# Mutating a minibinder against a DUF3194 domain-containing protein

The target was a DUF3194 domain-containing protein from Desulfurococcaceae.

Target sequence: MITPRGIPVKVLNKLVEELNQRGLYAERHSYSIRMMYQGRFVASLHLYPGFNQAVLRVYGESERINKTVEEVVEELVKKYLGDLELNVQAKPLSF

Starting binder: MSVRAVLERIRDTIKQIIEKTRKLIAAGGRSRNLIIQLIQLLDKLDDLFEFLKQAIEKAIEENNQ

The predicted pose of the binder on its target:
């Protein structure tokens, strides 16, 4: 059982900074991070530390771009957010 | 994605929110699983509103050129 903890703002700021460095313009509001690529909303990362979960939703039109977003976000969540369970929802606009 | 398709996804997400809300009320607000599902649906709705805004802004720009 993992005890929930809040995420320090310093960690959240660093995560956003690294997303921007990777070409994913990121804006954060509380525990939600919106990612833009070439002026288009392509992904969201929502953090639920009280439930030990994170959800990445990927909205891009290209499977190659979507896979790149998934790989980058998975890497950074593991690096900065430890063992939060990351759930990836590709194509959440399908069906 | 078209404005119409985004609106249909918003409608479907709202229907899911209503269903989960009724189940949570029936459980007396005491289901951790329903709570996280509902929060995640609300966050999905926020994402869809961002899509809707972009689709509408693009349509306005095209009509103003």

All structures and binding effects described here were computed, not measured in a laboratory.

## Along the binder's second helix

The first trial, E50K, reversed the charge of a glutamate lying against target R34 and F41. The takeaway was that predicted binding held about steady. The lysine kept both contacts but put its positive charge near R34, which gained salt bridges to binder D46 and D47, perhaps in compensation. Only improvements were carried forward, so the starting design stood.

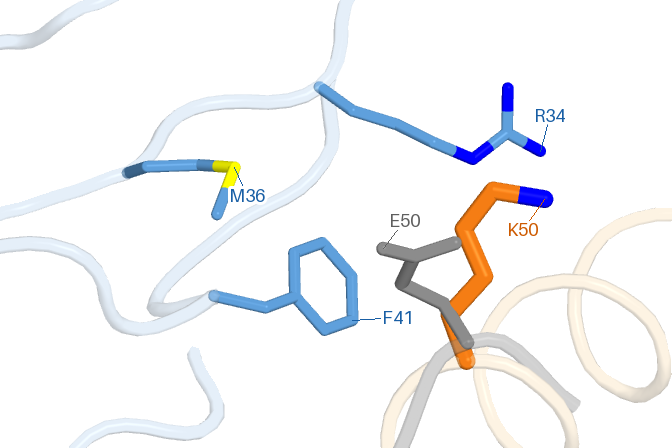
E50K beside target R34, M36 and F41, with the old side chain gray, the new one orange and target residues blue. Dashes in these pictures mark polar contacts in a single prediction; a bond that most other predictions lack is treated as absent in the text.

R32P replaced an arginine that hydrogen-bonded to the backbone of target G50 and rested on target F51. The variant brought no real gain or loss in predicted binding. Proline gave up the hydrogen bond and only grazed the ring, suggesting that these contacts were dispensable, although a new salt bridge from binder D46 to target R34 may have hidden a cost.

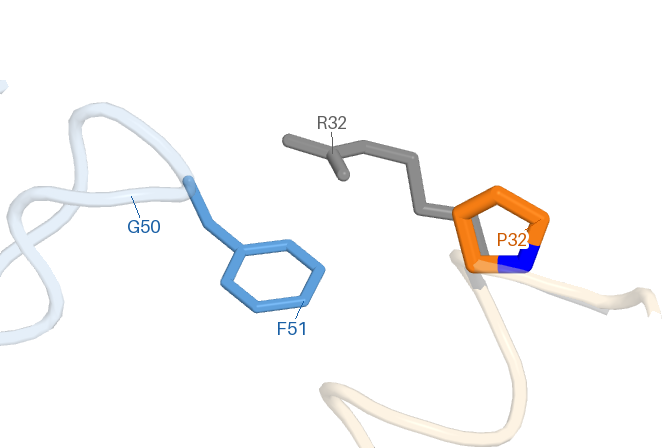
R32P beside target G50 and F51.

K58R exchanged a lysine close to target R40 for arginine. With this mutation, the binder's expected affinity stayed about the same. The arginine also sat near R40, so any repulsion between like charges presumably remained.

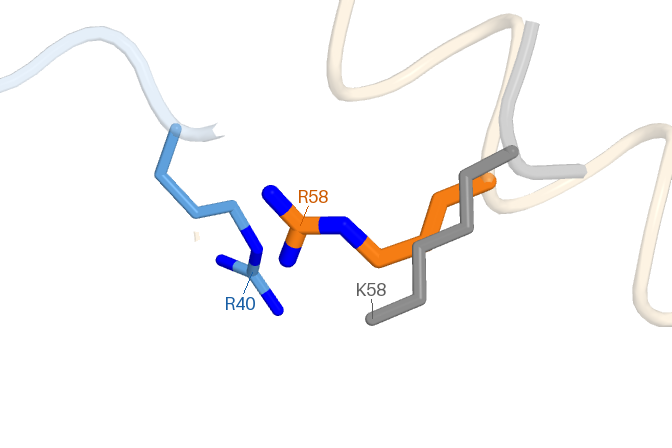
K58R beside target R40.

M1Q/K58E made that same lysine acidic and replaced the N-terminal methionine, which lay on target L93. In silico, affinity improved over the starting design, and this became the best design so far. Binder E58 formed a salt bridge with target R40, while Q1 settled against target F95. Turning repulsion into attraction was the likeliest explanation, though neither mutation was tested alone.

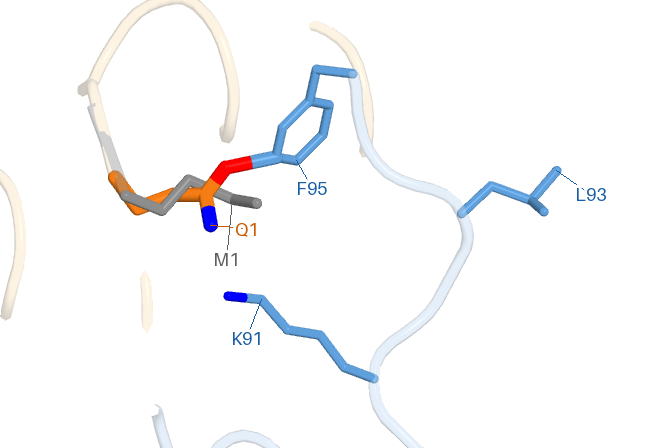
M1Q beside target K91, L93 and F95.

## The target's strands and neighbouring loops

I35V/D43N changed an isoleucine that brushed target F51 and an aspartate that sat against target H46 and Y48, hydrogen-bonding to the tyrosine. Here predicted binding deteriorated sharply, and the pair was discarded. V35 touched as lightly as before. N43 kept the hydrogen bond but lost its packing against Y48, and binder Q40 lost its backbone hydrogen bond to target R57. The site may have preferred a carboxylate to an amide, but the valine could also have contributed.

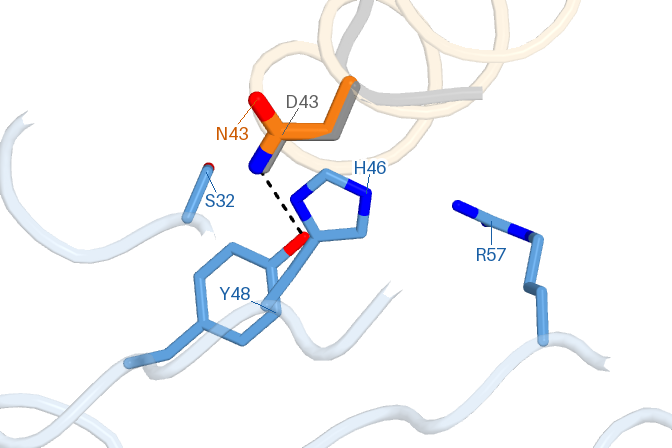
D43N among target S32, H46, Y48 and R57.

A5L/Q54L altered a first-helix alanine touching target F95 and a glutamine that lay along target R40 and hydrogen-bonded to the backbone of target F41. This variant was one to drop, predicted to bind worse. L5 only skimmed target L93, L54 found no lasting contact, and binder E58 lost its salt bridge. A leucine side chain cannot hydrogen-bond, which may have loosened this end of the second helix, though the two effects were not separated.

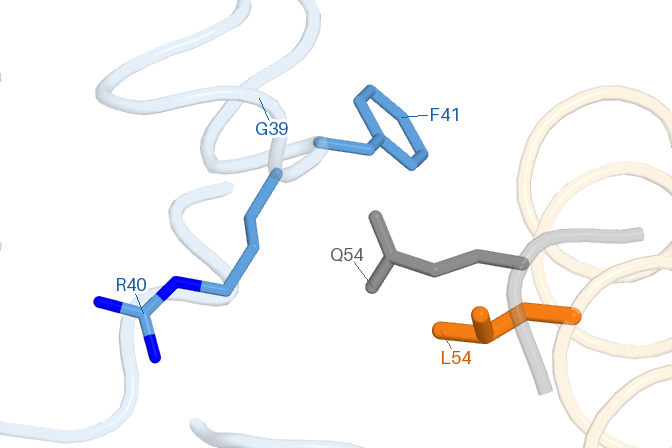
Q54L beside target G39, R40 and F41.

A5G/R32L removed that alanine's methyl group and replaced the arginine contacting target G50 and F51. When the binder carried both, its expected affinity fell steeply, and neither was kept. The binder could not be placed reliably, so no contacts explained the result. Since proline had been tolerated at position 32, helix destabilization by glycine was one possibility.

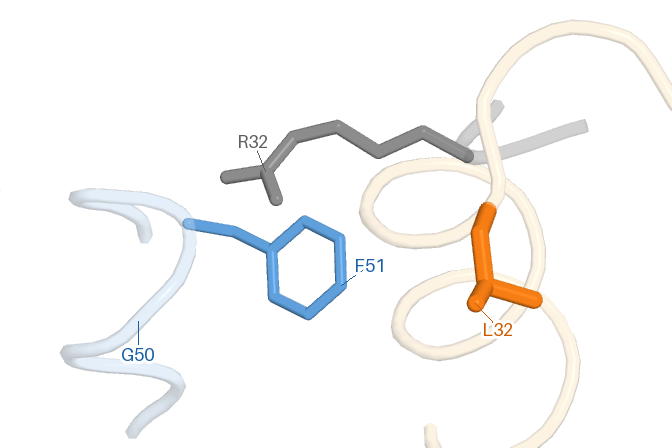
R32L, laid onto the earlier design's pose, beside target G50 and F51.

E50K then came up again, now in the M1Q/K58E background, where the glutamate formed a salt bridge with target R34 besides touching R34 and F41. Computed affinity was on par with the best design so far, and E50 stayed. Lysine retained the packing despite the like charge, and binder R9 gained a hydrogen bond to the backbone of target P92. Packing apparently mattered more than charge at position 50.

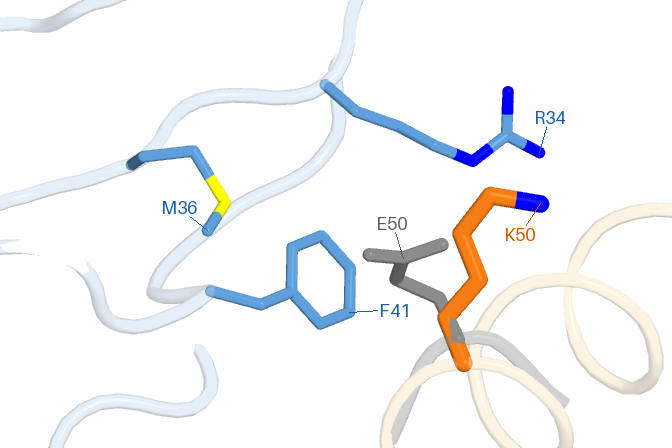
E50K with target R34, M36 and F41.

D43Q/K44R changed the aspartate at target H46 and Y48 together with a lysine resting on target R57. The upshot was a large deterioration in predicted binding, and both were set aside. Q43 still touched both rings but made no hydrogen bond to Y48, and R44 lay against target L93 instead of R57. Binder R32 and Q40 also lost their hydrogen bonds to target G50 and Q53, respectively. As with D43N, losing the acid was a plausible cause, but the bulkier arginine might also have shifted the helix.

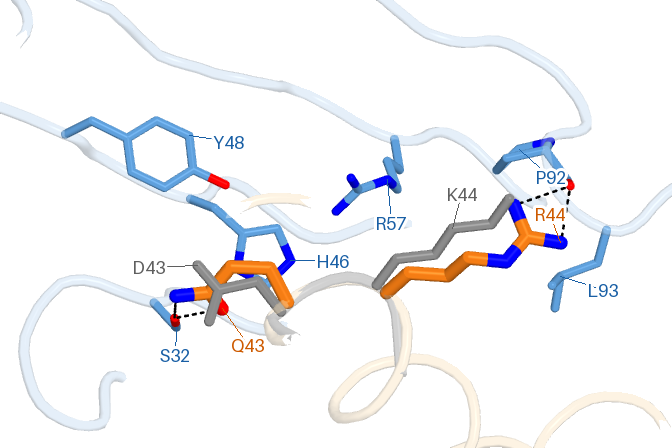
D43Q/K44R among target H46, Y48, R57 and L93.

I36A trimmed an isoleucine nestled against target Y48 and F51. The variant was dropped, as it was predicted to bind less well. Alanine still reached target F51 but not Y48. The loss of nonpolar contact probably outweighed a new hydrogen bond from binder R9 to the backbone of target S94.

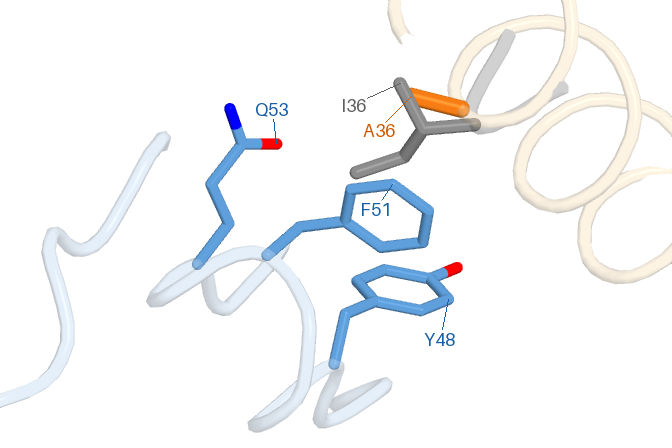
I36A beside target Y48, F51 and Q53.

## Around target R57 and Y59

D47S replaced an aspartate that, on the target, formed a salt bridge with R57, hydrogen-bonded to S44, H46 and Y59, and lay against F41 and Y59. With serine there, the binder's expected affinity fell, so D47 remained. Only the contacts with Y59 survived. Serine was presumably too short to span the network, and it had no charge to offer R57.

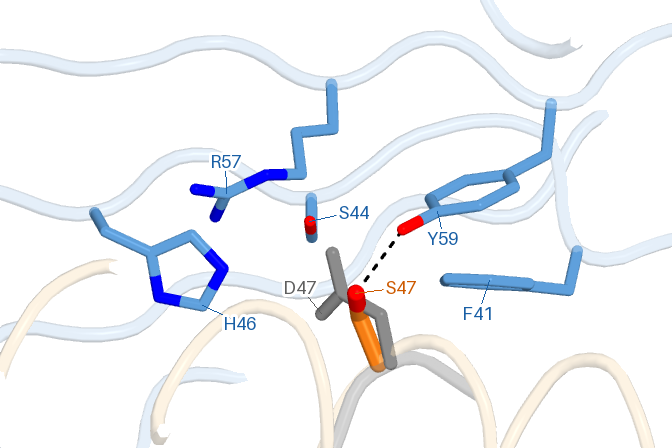
D47S among target F41, S44, H46, R57 and Y59.

K44Q/E58Q neutralized the lysine against target R57 and the glutamate paired with target R40. In silico, affinity declined relative to the best design so far, and the pair was not retained. Q44 still leaned on R57, whereas Q58 hardly reached R40. That pointed to the lost salt bridge, consistent with the M1Q/K58E result, without isolating it.

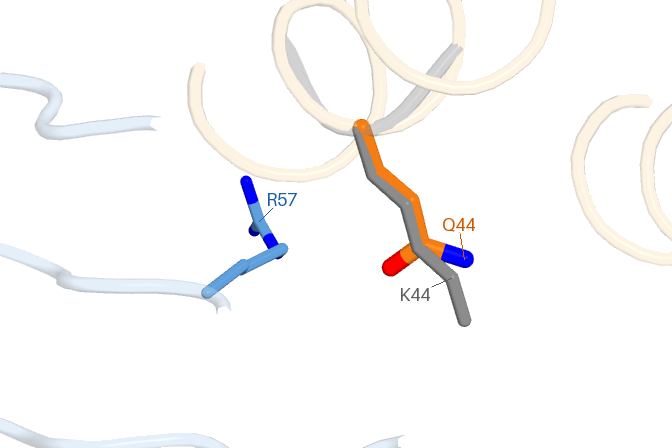
K44Q beside target R57.

D47E lengthened the aspartate held by target S44, H46, R57 and Y59 by one methylene. The result was a severe deterioration in predicted binding, and the mutation was rejected. No dependable pose emerged from which to read contacts. Taken with D47S, this suggested that the site needed aspartate's particular reach, and that charge alone was insufficient.

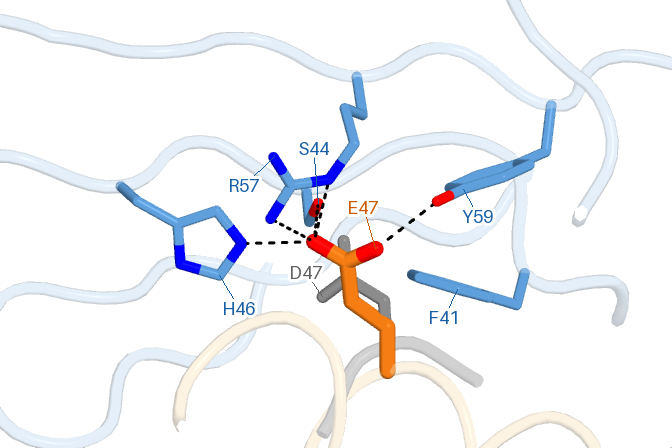
D47E with target F41, S44, H46, R57 and Y59.

F51L changed the binder's own F51, which in the best design so far rested on target F41. This variant was a keeper, predicted to bind better. Leucine contacted both F41 and Y59 of the target, so the smaller, branched side chain may have fitted those rings more comfortably.

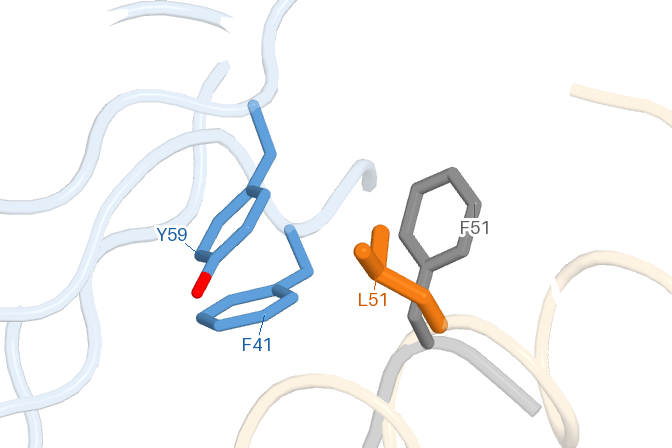
Binder mutation F51L beside target F41 and Y59.

D47S/Q54M, made with L51 in place, replaced the aspartate paired with target R57 and the glutamine bonded to the backbone of target F41. Carrying both lowered the binder's expected affinity greatly, and they were discarded. The pose was too uncertain to interpret. D47S alone had cost less in the earlier background, so removing both polar anchors may have compounded the damage.

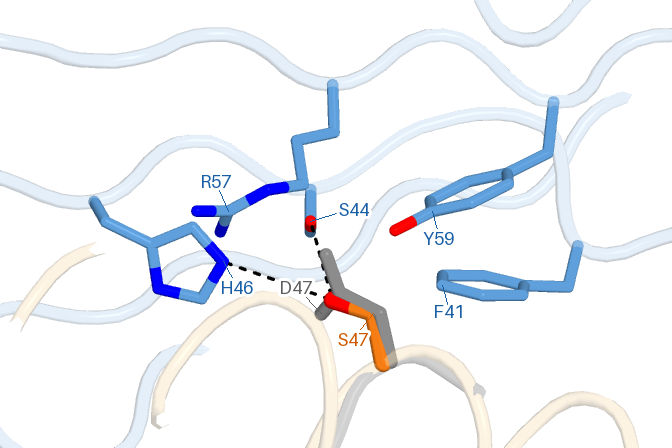
D47S with target F41, S44, H46, R57 and Y59.

## The N-terminus and the interface rim

Q1H/D46K changed two peripheral residues, a glutamine grazing target E61 and an aspartate grazing target R34. Computed affinity improved over the best design so far, and both were kept. H1 hydrogen-bonded to the backbone of target Y59, while K46 only brushed target S32. The new hydrogen bond was the more visible explanation, but the charge reversal could also have helped.

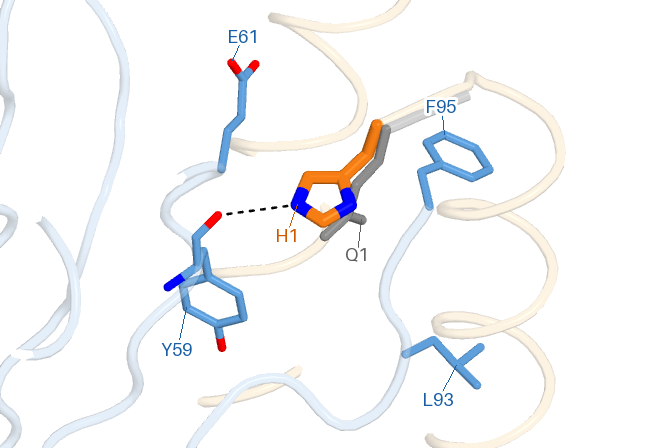
Q1H among target Y59, E61, L93 and F95.

## The whole interface

The best design overall carried M1H/D46K/F51L/K58E relative to the start. Its interface was modelled with confidence, and it was predicted to bind far better than the starting design.

Final binder: HSVRAVLERIRDTIKQIIEKTRKLIAAGGRSRNLIIQLIQLLDKLKDLFELLKQAIEEAIEENNQ

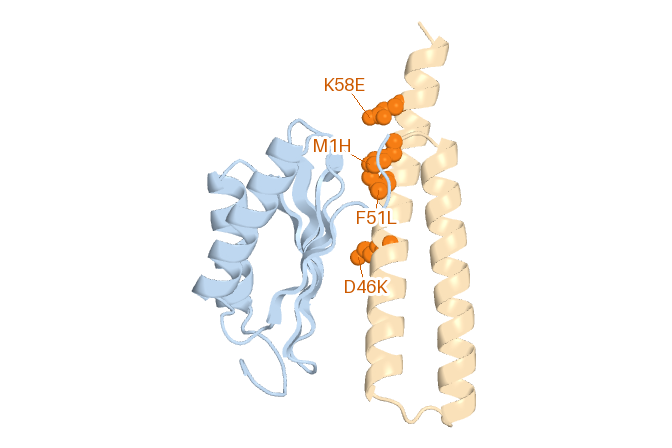
The final complex, with the target pale blue, the binder pale orange and side chains that differ from the start as orange spheres.

The predictions favored a helix laid across the target's strands, with aspartate at binder position 47 engaging target S44, H46, R57 and Y59. They also favored isoleucine over alanine at 36, against target Y48 and F51, and leucine over phenylalanine at 51, against target F41 and Y59. Paired mutations gave more tentative support to aspartate at 43, glutamine at 54, histidine at 1 and an acid at 58 facing target R40. Binder I39 and Q40 also covered target Y48 but were never varied.

Binder position 50 tolerated lysine, and position 32 tolerated proline. What the predictions argued against most directly was shortening or lengthening the binder's D47 or trimming its I36, and, less certainly, neutralizing D43 or E58 or making Q54 nonpolar.